# Designing a nanobody against ClpS

The target is the ATP-dependent Clp protease adapter protein ClpS, from Pseudomonadota.

Target sequence: MLLLNDDYTPMDFVIVVLQKYFGMDRERATRVMLQVHREGMGICGTFPRDIATTKVEQVASFARQHQHPLACVMEEN

Starting nanobody, numbered sequentially: QVQLVESGGGLVQAGGSLRLSCAASGRNATLVQQGWFRQAQGKEREFVATIQVANGRRYYTNSVKGRFTISRDDATNTVYLQMNSLKPEDTAIYYCAAIARVPNPDTGGILYVRYWGQGTQVTVSS

The two are predicted to dock like this:
Amino acid sequence: MLLLNDDYTPMDFVIVVLQKYFGMDRERATRVMLQVHREGMGICGTFPRDIATTKVEQVASFARQHQHPLACVMEEN
Amino acid sequence: QVQLVESGGGLVQAGGSLRLSCAASGRNATLVQQGWFRQAQGKEREFVATIQVANGRRYYTNSVKGRFTISRDDATNTVYLQMNSLKPEDTAIYYCAAIARVPNPDTGGILYVRYWGQGTQVTVSS
């Protein structure tokens, strides 16, 4: 699973999402957030399809609740 | 569902150039990002370059900056990678990738999904 960069979601919010929904500590969440900013997307982890779908929906709901367009991306594999 | 068709790989001498192409097609999908990854023998697949569809913003891994250029044709949804000043270290299978916004058939909501091409071999001889 990946986070896709956008020009509107604050970097601190991306860190919160990575900690809350992907279980990262702050150091790792910061590195992934920087990867998103610098490379256009960042790797959040690998999960079974059912779990990945749930996380996409949770992240989308949480981001929209806070008025952010942040997108979580599934792999087609 | 999105289908990706790559072309342009081959054998080239160090210092040479190649241009990779990847056409994306599919129904009920809106492309948001296209790009290239590569996998050398015995290594994990790594990011090479991506381009955001909406604004044309480009990203490159450090080892290819100044040598590789990503571009796309909006009319055909085709992404290109112009690879110049090739080095033996660039030898790898190059994979086209695309991220698309697609409908979730189970919930009716929107998913973002990354799709992969089959890969094309690039070999740079010294």
């Amino acid at each position: 699973m990946l986070l896709l960069n956008d020009d509107y979601t604050p970097m601190d919010f991306v860190i919160v999402v990575l900690q809350k929904y992907f279980g990262m500590d702050r150091e790792r969440a910061t590195r992934v957030m920087l990867q998103v900013h610098r490379e256009g997307m960042g790797i959040c982890g690998t999960f079974p399809r059912d779990i990945a779908t749930t996380k996409v929906e949770q992240v989308a709901s949480f981001a929209r609740q806070h008025q952010h367009p942040l997108a979580c991306v599934m792999e087609e594999n | 569902q999105v289908q990706l068709v790559e072309s342009g790989g081959g054998l080239v001498q160090a210092g040479g150039s190649l241009r990779l192409s990847c056409a994306a097609s599919g129904r009920n999908a809106t492309l948001v990002q296209q790009g290239w990854f590569r996998q050398a023998q015995g290594k994990e697949r790594e990011f090479v370059a991506t381009i955001q569809v909406a604004n044309g913003r480009r990203y490159y891994t450090n080892s290819v900056k100044g040598r590789f250029t990503i571009s796309r044709d909006d009319a055909t949804n085709t992404v290109y990678l112009q690879m110049n000043s090739l080095k033996p270290e660039d030898t790898a299978i190059y994979y086209c990738a695309a991220i698309a916004r697609v409908p979730n058939p189970d919930t009716g909501g929107i998913l973002y999904v990354r799709y992969w091409g089959q890969g094309t071999q690039v070999t740079v001889s010294s």

Every structure and outcome here comes from computer prediction, not laboratory measurement.

## CDR3 and the target's C-terminal strand

Q: What happens when the nanobody's threonine 107 changes to isoleucine and tyrosine 115 to phenylalanine, both in CDR3?

A: The variant scores below the starting design. Thr107 grazes the target's Glu57, and Tyr115 rests against its Glu76. Both mutations remove a hydroxyl near an acidic residue, but the variant cannot be placed reliably and neither can be singled out.

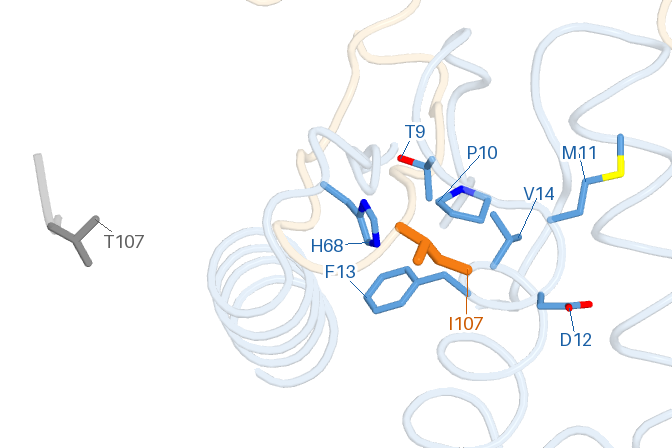
Threonine 107 to isoleucine, overlaid on the earlier pose near target Met11, Phe13 and His68, with the old side chain gray, the new orange and the target blue. Only one of the repeated predictions is pictured each time, with dashes for its possible hydrogen bonds; the text goes by what most predictions agree on, which may be fewer bonds.

Q: How does valine 113 to isoleucine, in CDR3, fare?

A: It is predicted to be advantageous and becomes the working design. Both side chains lie against the target's Glu76, while binder Thr50 loses a hydrogen bond to the backbone of target Glu39. The extra carbon may fit more snugly, though the contacts do not explain the gain.

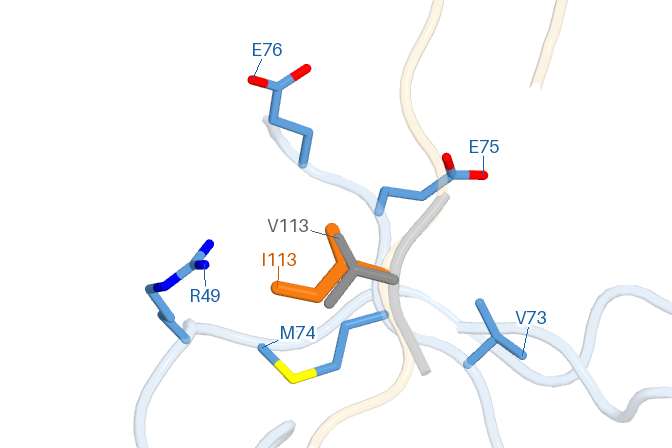
Valine 113 to isoleucine, with target Arg49, Met74 and Glu76.

Q: What about the neighboring arginine 114 to methionine?

A: This scores below the working design. Arg114 touches the target's Leu2, forms a salt bridge with Glu75, and makes backbone-to-backbone hydrogen bonds with Met74 and Glu76. Methionine is long but uncharged, so the lost salt bridge may explain why the pose becomes uncertain.

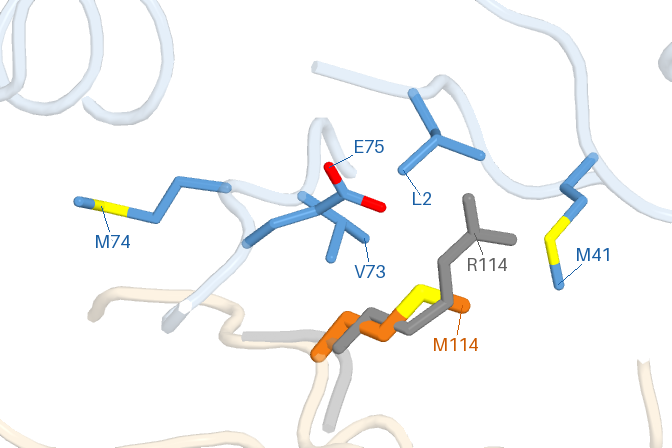
Arginine 114 to methionine, with target Leu2, Met74 and Glu75.

Q: Suppose arginine 114 goes to alanine, along with tyrosine 59 to histidine in CDR2?

A: The pair is predicted to be very damaging. Tyr59 hydrogen-bonds to the target's Asn5 and lies along Arg38, Glu39 and Gly40. Histidine is shorter and alanine cannot form a salt bridge, so either could contribute to the unresolved pose.

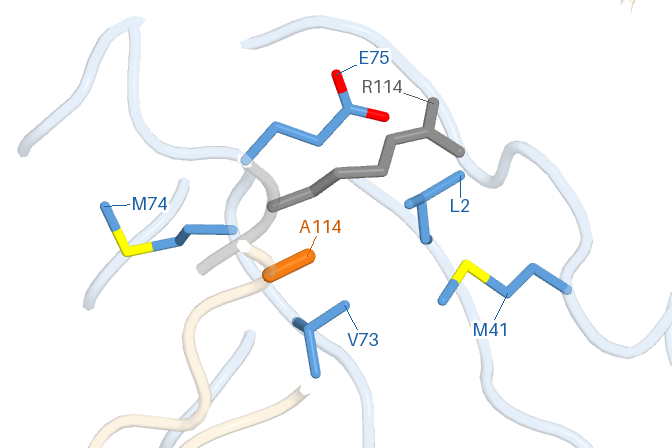
Arginine 114 to alanine, with target Leu2, Met74 and Glu75.

Q: And arginine 114 to tyrosine alone?

A: It scores far below the working design, with no dependable placement. Like methionine and alanine, tyrosine offers the target's Glu75 no positive charge, suggesting that bulk cannot substitute for it.

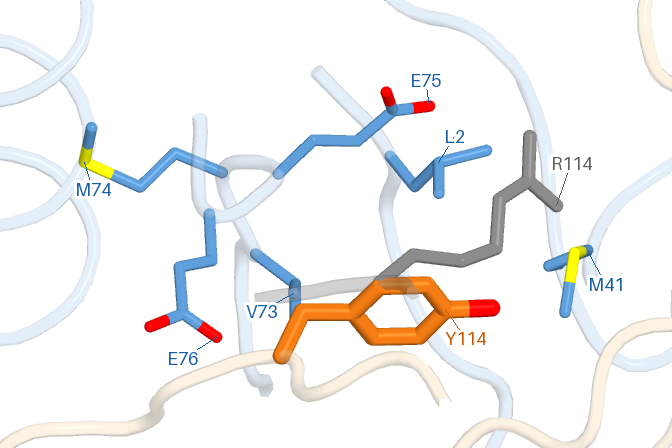
Arginine 114 to tyrosine, with target Leu2, Glu75 and Glu76.

Q: Where does isoleucine 113 to phenylalanine lead?

A: To a score far below the working design. The fit against the target's Glu76 gives way to an uncertain pose. A site that accepts valine and isoleucine may suit compact, branched side chains and lack room for a ring.

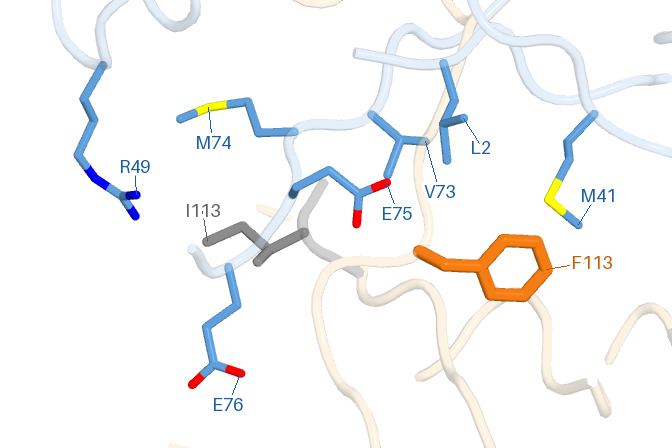
Isoleucine 113 to phenylalanine, overlaid on the earlier pose near target Arg49, Met74 and Glu76.

Q: What does isoleucine 99 to proline, early in CDR3, do?

A: It is predicted to be severely damaging. Ile99 covers the target's Leu4 and Val73, a hydrophobic patch on its strands. Proline reaches less far and constrains the backbone, and either could explain the failure to dock convincingly.

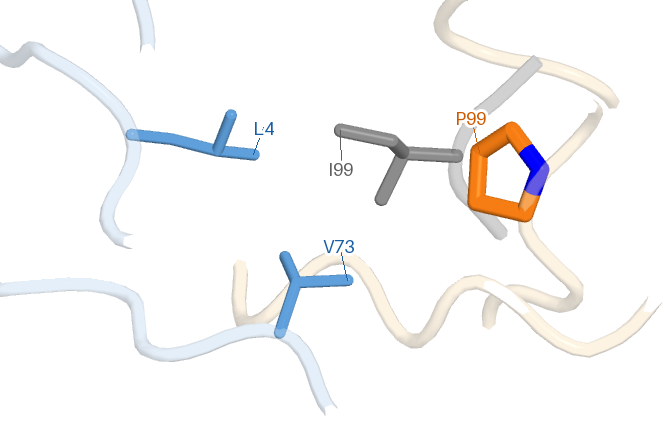
Isoleucine 99 to proline, with target Leu4 and Val73.

Q: What follows from combining tyrosine 59 to serine, asparagine 104 to glutamine, tyrosine 112 to tryptophan and tyrosine 115 to asparagine?

A: The combination scores far below the working design. In CDR3, Asn104 skims the target's Thr53 and Glu57, while Tyr112 sits on Ala71 and Val73 and pairs its backbone with Met74. Tryptophan might crowd that site, and two other rings disappear, but no trustworthy pose points to a cause.

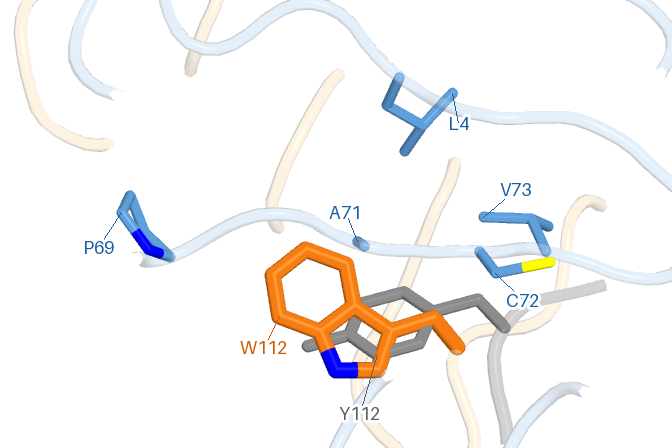
Tyrosine 112 to tryptophan, with target Ala71, Cys72 and Val73.

Q: How does tyrosine 115 to asparagine do by itself?

A: It scores below the working design, though less drastically, and its placement is doubtful. Asparagine probably covers the target's Glu76 less well than tyrosine. The previous step's larger drop suggests that its other mutations also mattered.

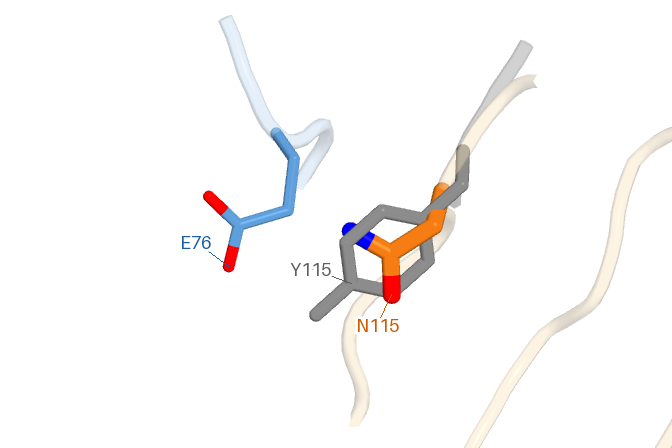
Tyrosine 115 to asparagine, with target Glu76.

## CDR2 and the target's N-terminal loop

Q: What comes of asparagine 55 to lysine in CDR2, with tyrosine 112 to phenylalanine?

A: Together they are predicted to be advantageous, and both carry forward. Asn55 only brushes the target's Asp7, whereas Lys55 leans on Tyr8 and hydrogen-bonds to it. Phe112 keeps tyrosine's contacts, plausibly because target Ala71 and Val73 need no hydroxyl, and binder Ile113 now also meets target Met74. Either mutation could supply the gain.

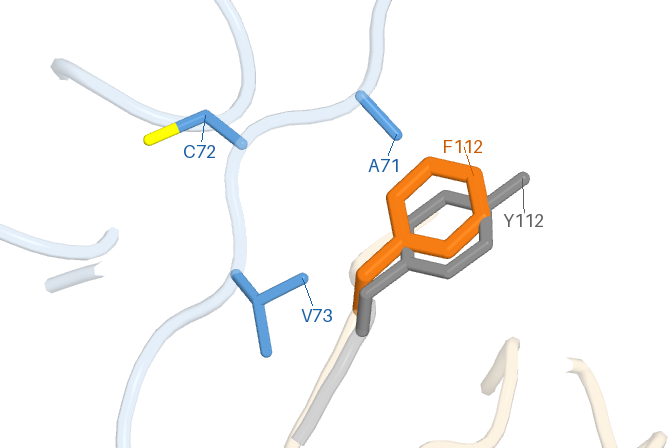
Tyrosine 112 to phenylalanine, with target Ala71, Cys72 and Val73.

Q: What if lysine 55 returns to asparagine, alongside glutamine 33 to asparagine, threonine 50 to serine and aspartate 106 to glutamate?

A: This scores far above the working design and replaces it. In CDR1, Asn33 settles against the target's Leu4, which glutamine only grazed. In CDR2, Ser50 stays marginal near target Met41, and Asn55 gives up Tyr8 for faint contact with Asp6 and Asp7. CDR3 position 106 has no consistent partner before or after. The contacts hardly explain so large a gain, but the lysine is evidently dispensable here.

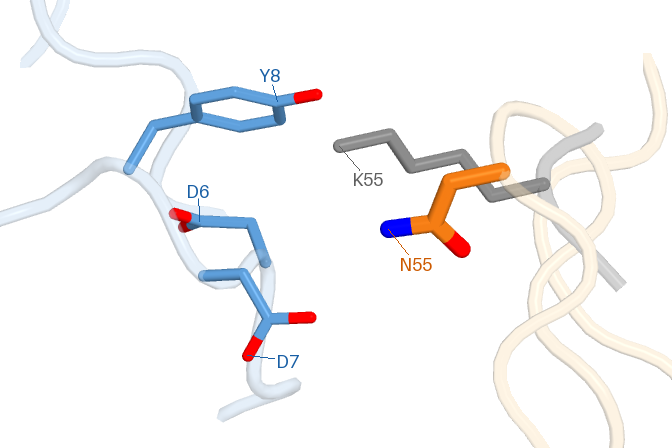
Lysine 55 to asparagine, with target Asp6, Asp7 and Tyr8.

## CDR3 and the helix around the target's Glu57

Q: How does asparagine 104 to leucine turn out?

A: It is predicted to be very damaging. In the working design, Asn104 now rests against the target's Glu57 and hydrogen-bonds to it. Leucine is similar in size but its side chain cannot donate that bond, a likely reason the pose turns unreliable.

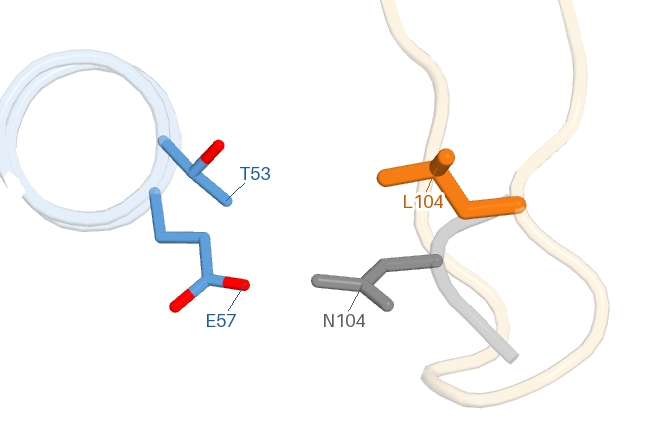
Asparagine 104 to leucine, with target Thr53 and Glu57.

Q: What about leucine 111 to isoleucine, in CDR3, with arginine 114 to isoleucine?

A: The variant scores far below the working design and has no clear pose. Leu111 now nestles against the target's Thr53, Val56 and Glu57, where different branching might fit poorly. Losing the salt bridge to target Glu75 could suffice, however, so position 111 is not tested cleanly.

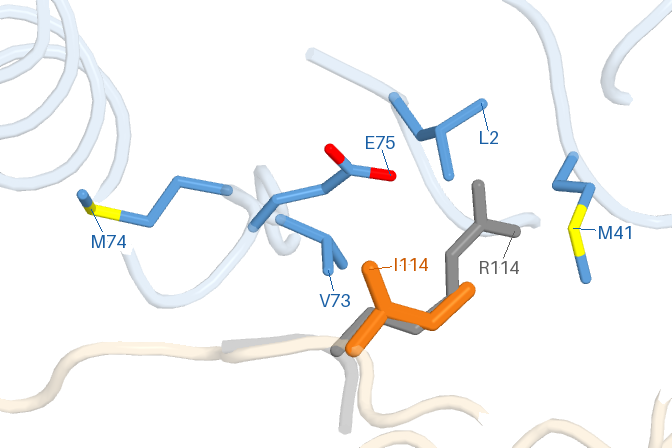
Arginine 114 to isoleucine, with target Leu2, Met74 and Glu75.

Q: And isoleucine 110 to proline, in CDR3, with phenylalanine 112 to tyrosine?

A: These are predicted to be strongly damaging. Tyr112 keeps phenylalanine's contacts, while Pro110 still skims the target's Val56 and Glu57 but no longer Ala60. Binder Asn104 stops nestling against target Glu57, and Ile113 leaves target Met74. Proline may distort the loop, though the restored hydroxyl could contribute.

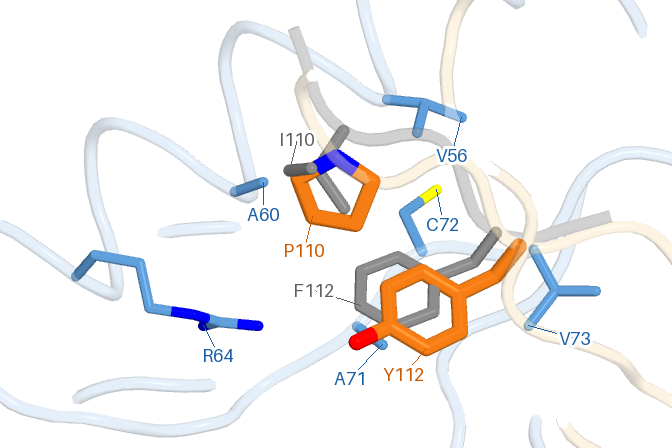
Isoleucine 110 to proline and phenylalanine 112 to tyrosine, with target Val56, Ala60, Ala71 and Val73.

## CDR2, CDR3 and the surface around the target's Gly40

Q: What results from tyrosine 59 to arginine, with proline 103 to arginine in CDR3?

A: The pair scores above the working design and is kept. Arg59 trades the hydrogen bond to target Asn5 for bonds to the backbone of His37 and Arg38, still lying along Glu39 and Gly40. Arginine suits the exposed carbonyls typical of a helix end. Binder Gln52 moves its hydrogen bond from target Asn5's backbone to Asp7, and Ile110 settles onto target Ala60. Position 103 has no regular contact either way, but could shape the loop.

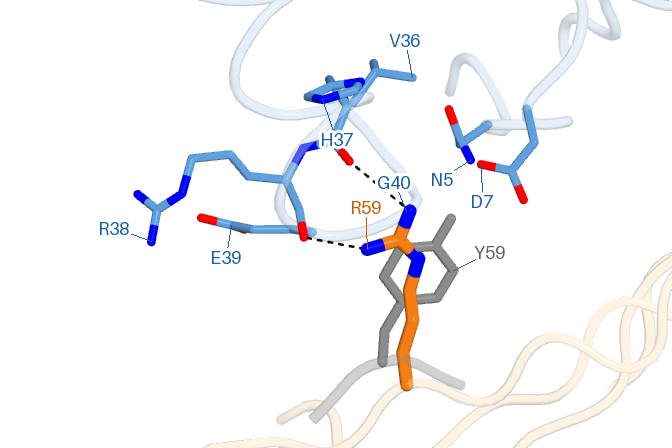
Tyrosine 59 to arginine, with target Asn5, His37, Arg38 and Glu39.

Q: Suppose arginine 59 reverts to tyrosine while leucine 111 changes to histidine?

A: The result scores far below the working design, with an undetermined pose. Arginine's bonds to the target backbone are removed, and a polar ring replaces the leucine beside target Val56. Since earlier designs accommodate Tyr59, suspicion falls on His111, without proof.

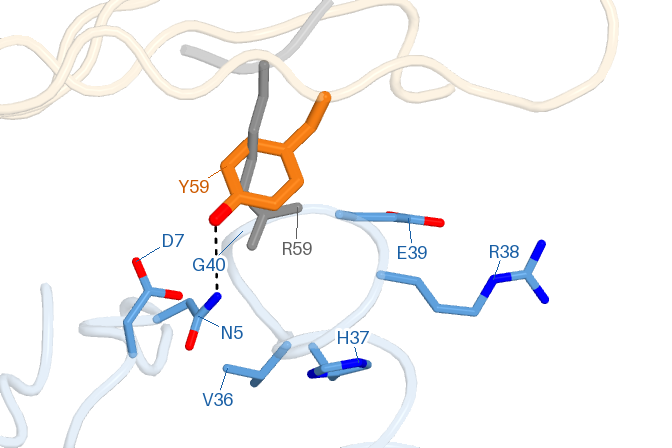
Arginine 59 to tyrosine, with target His37, Arg38 and Glu39.

Q: What do arginine 57 to valine, isoleucine 99 to threonine, isoleucine 113 to histidine and arginine 114 to proline do together?

A: They are predicted to be severely damaging. CDR2's Arg57 forms a salt bridge with the target's Asp7, which valine cannot. Both isoleucine sites become more polar, and Pro114 lacks both the charge and the backbone NH for strand pairing. No credible pose emerges, and the causes cannot be separated.

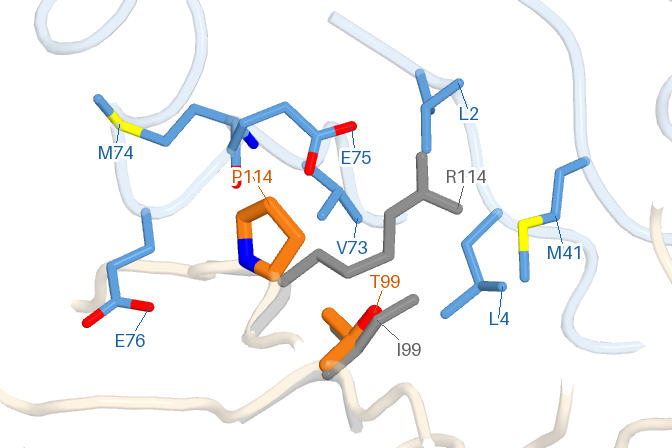
Arginine 114 to proline and isoleucine 99 to threonine, overlaid on the earlier pose near target Leu4, Val73 and Glu75.

## The whole interface

The best design is the one that introduces Arg59 and Arg103, also carrying Asn33, Ser50, Glu106, Phe112 and Ile113. It scores far above the start, with a confidently predicted interface.

Final sequence: QVQLVESGGGLVQAGGSLRLSCAASGRNATLVNQGWFRQAQGKEREFVASIQVANGRRRYTNSVKGRFTISRDDATNTVYLQMNSLKPEDTAIYYCAAIARVRNPETGGILFIRYWGQGTQVTVSS

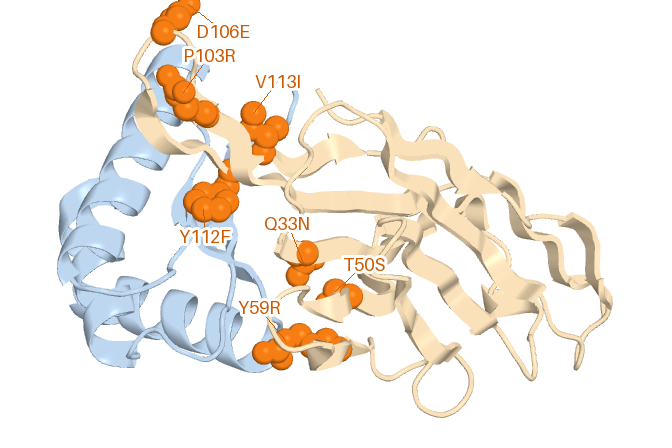
The final complex, with the target pale blue, the nanobody pale orange and side chains that differ from the start as orange spheres.

The predictions favor a CDR3 whose backbone pairs with the target's Met74 and Glu76, with Arg114 and framework Trp116 engaging target Glu75. They favor a compact, branched side chain at binder position 113 and tyrosine at 115, both against target Glu76. Hydrophobic Ile99, Leu111 and Phe112 cover the target's Leu4, Val56, Ala71 and Val73.

The target's acidic residues call for hydrogen-bond donors or positive charge: binder Asn104 and Thr107 at Glu57, and Gln52, Asn55 and Arg57 at Asp7. Binder Arg59 adds bonds to the target's backbone.

The predictions argue against uncharged residues at binder position 114, a bulky ring at 113, asparagine at 115, leucine at 104 and proline at 99. Proline at 110 and replacements for Leu111 are also suspect, though tested only in combinations.